# A minibinder for a DinB-like domain

The surface this binder covered was a patch of histidine-bearing helices, bordered by loops that offered charged side chains, aromatic rings and exposed backbone. It belonged to a DinB-like domain-containing protein from Bacteroidota.

The target sequence: MAKPITGEYAPVHETYISKVGEGDIIEILKSQQESTYAFFKNRPTHKATYAYAEGKWTVKQVLGHMIDTERIMTYRALRIARNDATPLPGFEQDDYVANSRHNDFDLMDMAEEFKLLRQVNLYFFKSLNNEEKQRAGLASNYSVTVNALLYIIAGHEAHHLQILKERY

The starting binder, 74 residues long: QLLDFDDEDFEREIERLVNNGFSLDEIIESLAREVDSSGSSSSSARRARRRKFLRFLRKYYGEAVARRAERLLQ

A model of the two together, with the target as the first chain:
Amino acid sequence: MAKPITGEYAPVHETYISKVGEGDIIEILKSQQESTYAFFKNRPTHKATYAYAEGKWTVKQVLGHMIDTERIMTYRALRIARNDATPLPGFEQDDYVANSRHNDFDLMDMAEEFKLLRQVNLYFFKSLNNEEKQRAGLASNYSVTVNALLYIIAGHEAHHLQILKERY
Amino acid sequence: QLLDFDDEDFEREIERLVNNGFSLDEIIESLAREVDSSGSSSSSARRARRRKFLRFLRKYYGEAVARRAERLLQ
Repeated sequence: MAKPITGEYAPVHETYISKVGEGDIIEILKSQQESTYAFFKNRPTHKATYAYAEGKWTVKQVLGHMIDTERIMTYRALRIARNDATPLPGFEQDDYVANSRHNDFDLMDMAEEFKLLRQVNLYFFKSLNNEEKQRAGLASNYSVTVNALLYIIAGHEAHHLQILKERY
Repeated sequence: QLLDFDDEDFEREIERLVNNGFSLDEIIESLAREVDSSGSSSSSARRARRRKFLRFLRKYYGEAVARRAERLLQ
């Protein structure tokens, strides 16, 4: 399936879509699993709760946010792919981070969770045909296709990983 | 490092607001208010935040979006 086009996602998500390279989205997500896992696995332990400035998330909080976001976007993809027309709610990401205990967890355990989550989700994503990927639904007050949600997962991950590499 | 907003501050707030269900128009209005709002900030700091915000919007969302935000800041 080609990259989503105008109308398949909220205009604000263009910055995520544009971060996704060329090629099959399934292969991109597989490749990201390995590189993202390796980034966190190679992180020095004393930097696991590092934040590059006051008010910024720690490394663990960024990873936890990436995990939470993939869970939510995959849930949306599931409901929409199953032709569920129910409008899906948004979420307050800052409250999710604040109400998590991710800073208390082991970074390696979180990296393993990320890897396993992506592996499970890849089975679901691979099961989708083109008709299912073209289905659209309402999530967080915006219209989005299943295909766009896969690209949003990939682009959102790339966005946060870029920040981690550049600032942390 | 956070003497002024950086691009990550804008990106994180945009992500937060879209996840809360705000439209692009509503997000721009909210950010414009935040950029202008500070009882303790100097007017030079406020002007610097405005320039960074408009430059960010122009780079990532285009000239039309940036001009709409500029109008809101006047």

Every structure and outcome here came from computation, not from measurement. The binder lay against the target mainly along its first helix. Each trial changed the running best, initially the starting design, and was compared with it.

## The first helix and its neighbours

Trial 1 changed the binder's leucine 2 to tyrosine, arginine 12 to histidine and asparagine 19 to threonine. The prediction placed this variant far below the running best. Position 2 made no lasting contact either way. His12 still touched the target's Trp57, but had only a hydrogen bond to Asp94 where arginine had formed a salt bridge, and no longer bonded to Gly55 or Gln93. Thr19 held the target's Phe91 but lost Gln93 and Ser140. Either shorter side chain could have been responsible.

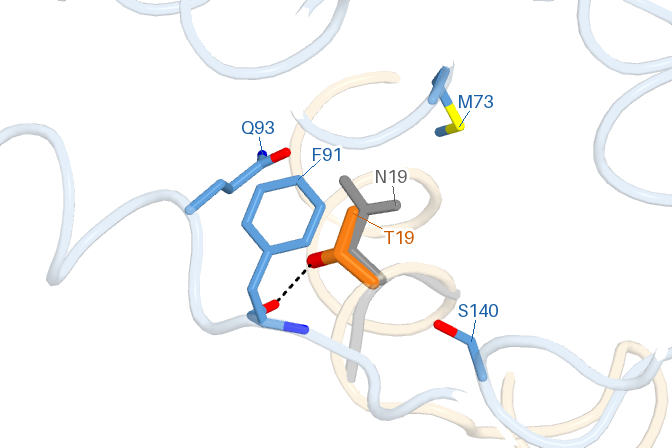
Asparagine 19 to threonine near the target's Met73, Phe91, Gln93 and Ser140, with the old side chain gray, the new one orange and target residues blue. Dashes in these pictures mark polar contacts in a single prediction; the text goes by what most predictions agree on, which may be fewer bonds.

Trial 2 changed aspartate 9 to glycine, glutamate 15 to asparagine and tyrosine 61 to phenylalanine. Of the two designs, the running best was by far the better predicted binder. The variant could not be placed reliably. Previously, Asp9 had paired with the target's Lys56, Tyr61 had bonded to the backbone of Val12, and Glu15 had bonded to Tyr16, His65, His156 and His160. Each change removed a charge or hydroxyl, and their effects could not be separated.

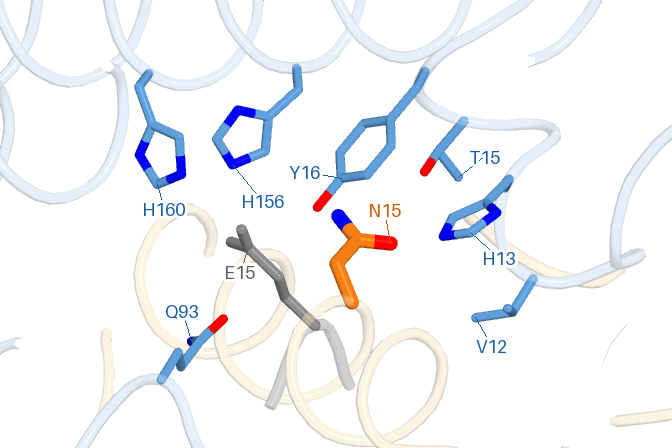
Glutamate 15 to asparagine, laid onto the earlier pose, near the target's Tyr16, Gln93, His156 and His160.

Trial 3 changed asparagine 19 to isoleucine. Its modelled binding was much weaker than that of the running best, and no dependable arrangement emerged. Asn19 had nestled against the target's Phe91, with hydrogen bonds to Gln93 and, through its backbone, to Phe91 and Ser140. Isoleucine lacks the amide and, like threonine, branches close to the backbone, so the site probably favored an unbranched polar residue.

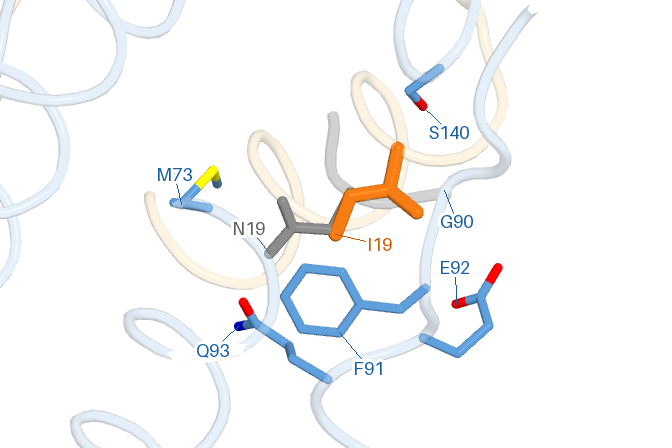
Asparagine 19 to isoleucine beside the target's Phe91, Gln93 and Ser140.

Trial 4, arginine 16 to histidine, was likely a major setback. The binder's position became uncertain. Arg16 had stretched along the target's Glu92, Gln93 and Asp94, forming a salt bridge with Glu92. Histidine, shorter and mostly neutral, presumably could not serve this acidic stretch.

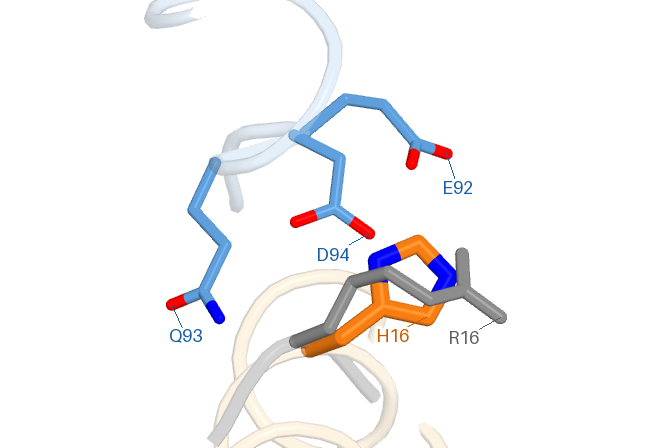
Arginine 16 to histidine beside the target's Glu92, Gln93 and Asp94.

## The turn and the patch around the target's Val12

Trial 5 changed glycine 21 to histidine. Against the running best, it likely lost heavily on binding, and the model settled on no clear placement. Gly21, just past the first helix, had bonded through its backbone to the target's Ser140 and Asn141. A side chain may have crowded that approach or disfavored a turn that glycine makes easily.

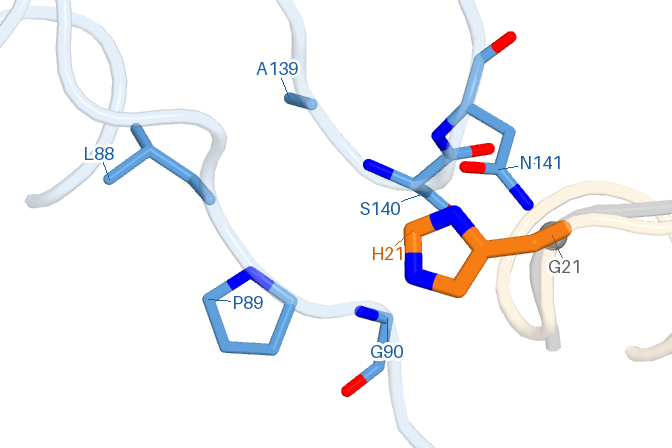
Glycine 21 to histidine, laid onto the earlier pose, near the target's Gly90, Ser140 and Asn141.

Trial 6 changed leucine 24 to phenylalanine. With that change, the complex was expected to be more stable. Leu24, on the second helix, had only grazed the target's Pro11. Phe24 rested against both Pro11 and Val12, and its backbone bonded to Tyr142. The larger ring probably covered nonpolar surface that leucine had left exposed. This variant became the running best.

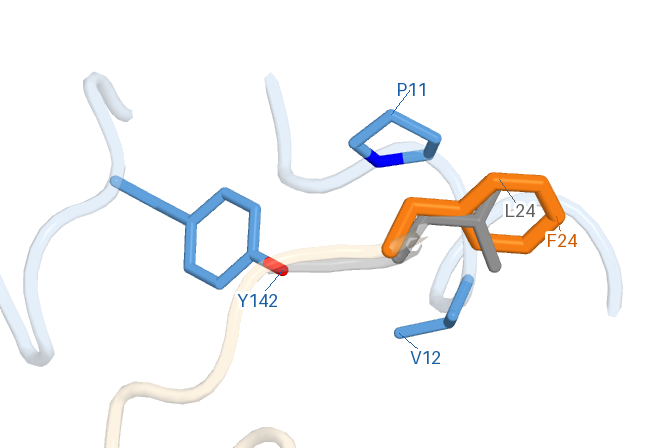
Leucine 24 to phenylalanine beside the target's Pro11, Val12 and Tyr142.

Trial 7 changed valine 18 to asparagine, and the prediction put it below the running best. Val18 had fitted among the target's Val12, His13 and Tyr142. Asn18 kept Val12 and bonded to His13 and Ser140, but lost Tyr142, while the binder's Tyr60 slipped off Thr15. The hydrogen bonds apparently did not make up for valine's compact fit.

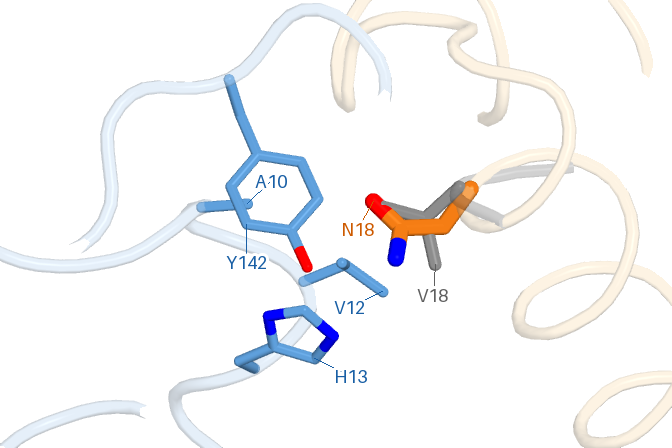
Valine 18 to asparagine among the target's Ala10, Val12, His13 and Tyr142.

Trial 8 changed glutamate 11 to threonine, phenylalanine 24 to tyrosine and isoleucine 27 to leucine. The running best was much the better predicted binder. Thr11 added a hydrogen bond to the target's His159, and Leu27 pressed more fully on Val12. Tyr24 still covered Pro11 and Val12, but lost the backbone bond to Tyr142. Elsewhere, the binder's Ile14 left Val12, and Glu15 lost Tyr16. These mixed shifts did not clearly explain so large a drop.

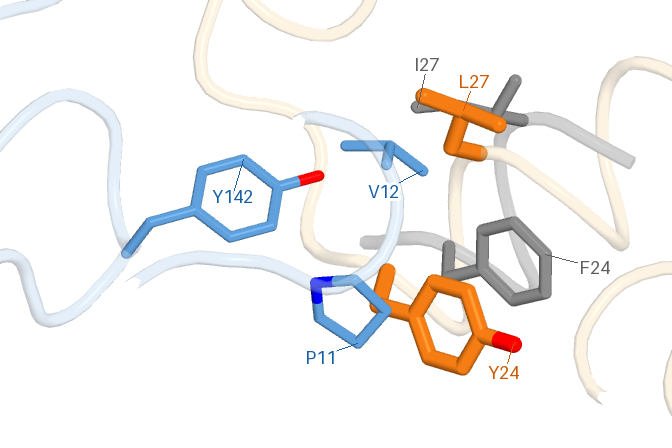
Phenylalanine 24 to tyrosine and isoleucine 27 to leucine near the target's Pro11, Val12 and Tyr142.

## The histidines and the surrounding rim

Trial 9 changed leucine 3 to tyrosine, glutamate 11 to proline and glutamate 15 to arginine. Computed binding was far weaker than that of the running best, with no trustworthy geometry. Leu3 had held no stable contact, but Glu11 had lain against the target's His159, and Glu15 among its neighbouring histidines. Proline could have disrupted the helix, and arginine brought bulk and the opposite charge to a carboxylate's site. Either might have sufficed.

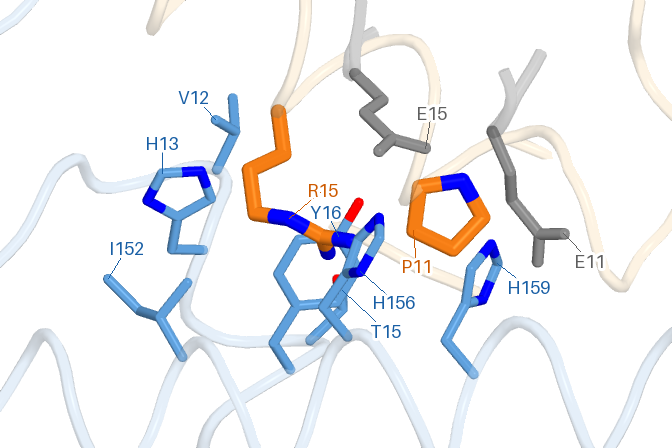
Glutamate 15 to arginine and glutamate 11 to proline, laid onto the earlier pose, near the target's Tyr16, His156 and His159.

Trial 10 changed aspartate 9 to asparagine, asparagine 20 to glutamate and phenylalanine 24 to alanine. Together they were likely a severe setback, leaving the binding mode unresolved. Asn9 lacked the charge that had paired with the target's Lys56. Glu20 put an acid where asparagine had bonded to the target's acidic Glu92, and Ala24 removed the ring over Pro11 and Val12. All were plausible causes.

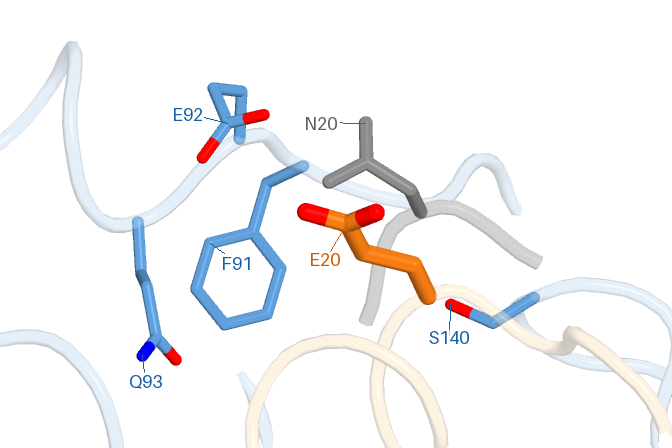
Asparagine 20 to glutamate, laid onto the earlier pose, near the target's Phe91, Glu92, Gln93 and Ser140.

Trial 11 changed glutamate 11 to methionine, phenylalanine 22 to arginine and glutamate 29 to arginine. Against the running best, this combination likely won on binding by a wide margin. Met11 lay against the target's His159, as glutamate had, but without a charge. Arg22 lost a backbone bond to Tyr142, and neither new arginine held the target consistently. Elsewhere, the binder's Glu8 bonded to Tyr52 and Ile27 met Val12, while Glu15 lost Tyr16. Methionine's nonpolar contact or the more positive overall charge may have helped, but neither was tested alone. All three changes were carried forward.

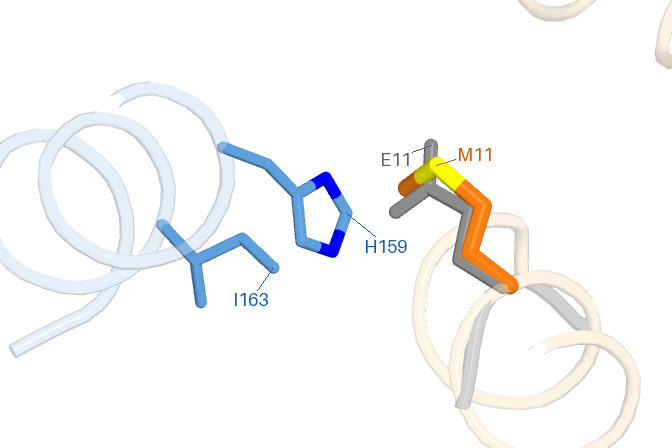
Glutamate 11 to methionine near the target's His159 and Ile163.

Trial 12 changed glutamate 15 to histidine, asparagine 20 to threonine and glycine 21 to aspartate. The resulting complex was expected to be much less stable. His15 leaned on the target's Val12 and Tyr16, giving up the bonds to His65, His156 and His160. Thr20 let go of Glu92, and Asp21 merely brushed Asn141. New contacts elsewhere, including a salt bridge from the binder's Asp7 to Arg167, apparently did not compensate.

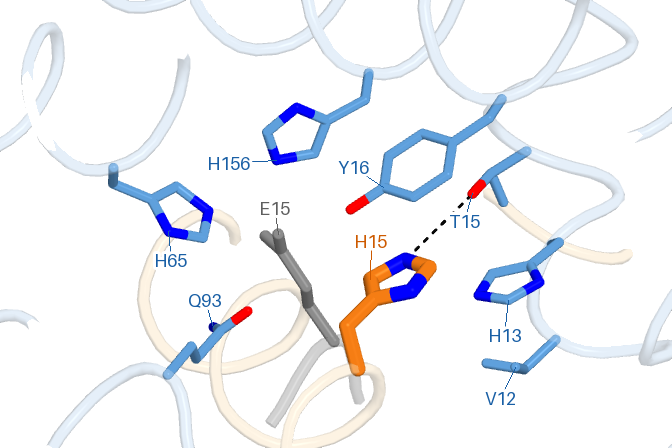
Glutamate 15 to histidine near the target's Val12, Tyr16, His65 and His156.

Trial 13 changed arginine 12 to asparagine, isoleucine 27 to threonine and tyrosine 60 to isoleucine. The prediction placed it far below the running best and gave no firm orientation. Arg12 had spanned the target's Gly55, Trp57 and Asp94, a reach that asparagine probably could not match. But Ile27 had touched the target's Val12, and Tyr60 had a backbone bond with Thr15, so the cause remained open.

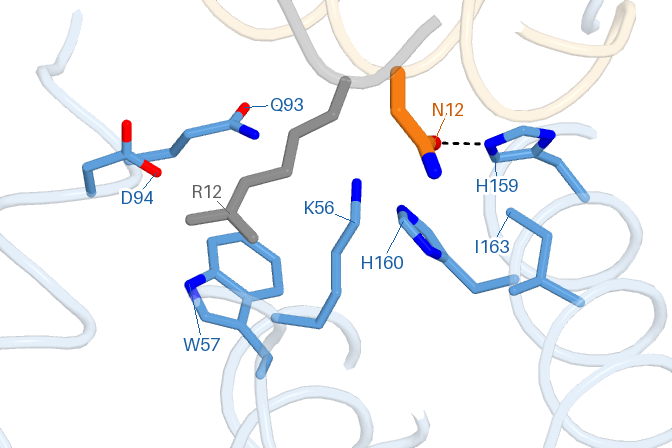
Arginine 12 to asparagine near the target's Lys56, Trp57, Gln93 and Asp94.

## Side-chain shape along the first helix

Trial 14 changed valine 18 to threonine. Neither design was clearly the better predicted binder, so valine stayed. Thr18 kept the fit against the target's Val12, His13 and Tyr142, although the backbone bond to Ser140 disappeared. Threonine shares valine's branched outline and asparagine does not, which suggested that shape mattered more here than polarity.

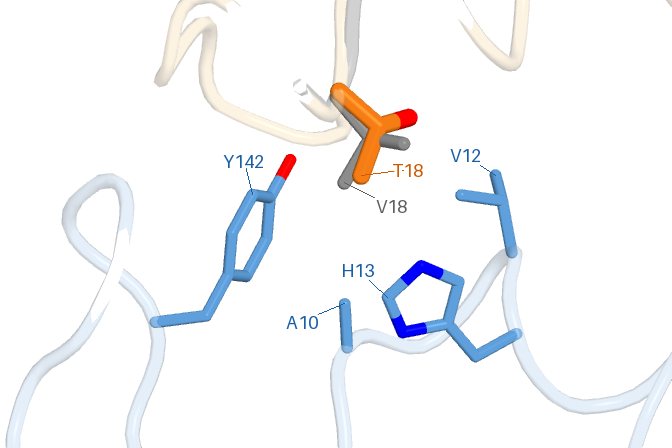
Valine 18 to threonine among the target's Ala10, Val12, His13 and Tyr142.

Trial 15 changed methionine 11 to tyrosine. Its modelled binding was much weaker than that of the running best. Tyr11 kept the target's His159 and also reached Thr15. However, the binder's Glu8 lost its bond to Tyr52, and Val18 and Gly21 lost theirs to Ser140. The rigid ring may have nudged the helix out of place, although similar losses had been tolerated in trial 14, so the contacts were an incomplete explanation.

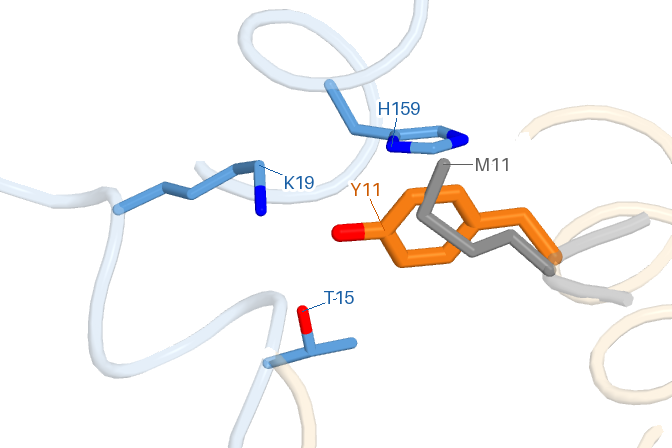
Methionine 11 to tyrosine near the target's Thr15, Lys19 and His159.

## What this surface wanted

The best design overall came from trial 11 and was predicted to bind far better than the start, with a confidently modelled interface. It carried the new Met11, Arg22, Phe24 and Arg29.

Its sequence: QLLDFDDEDFMREIERLVNNGRSFDEIIRSLAREVDSSGSSSSSARRARRRKFLRFLRKYYGEAVARRAERLLQ

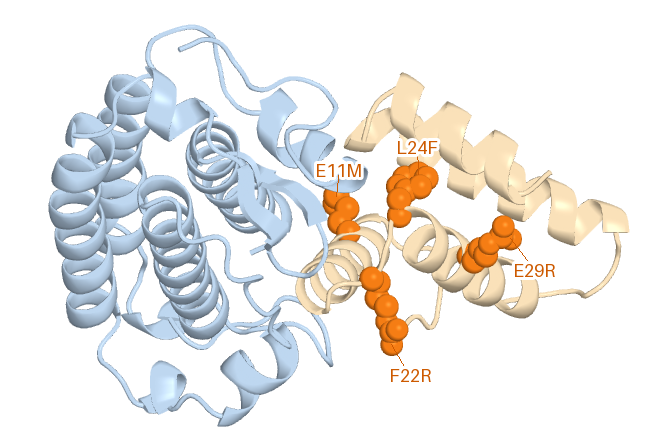
The whole final complex, with the target pale blue, the binder pale orange and side chains that differ from the start as orange spheres.

The predictions favored a first helix with Glu15 facing the target's histidines, and long, positive Arg12 and Arg16 reaching its Asp94 and Glu92. The binder's Asp6, Glu8 and Asp9 complemented the target's Lys56, while its Asn19, Asn20 and Gly21 met the loops around Phe91 and Ser140. Single changes supported Arg16, Asn19 and Gly21 directly; the evidence for Asp9, Arg12, Glu15 and Asn20 came only from combined changes.

Around that polar framework, the predictions favored flexible methionine at binder position 11, a small branched side chain at 18, and phenylalanine at 24 over the target's Pro11 and Val12. They argued against tyrosine at 11, histidine at 16, asparagine at 18, isoleucine at 19 and bulk at 21.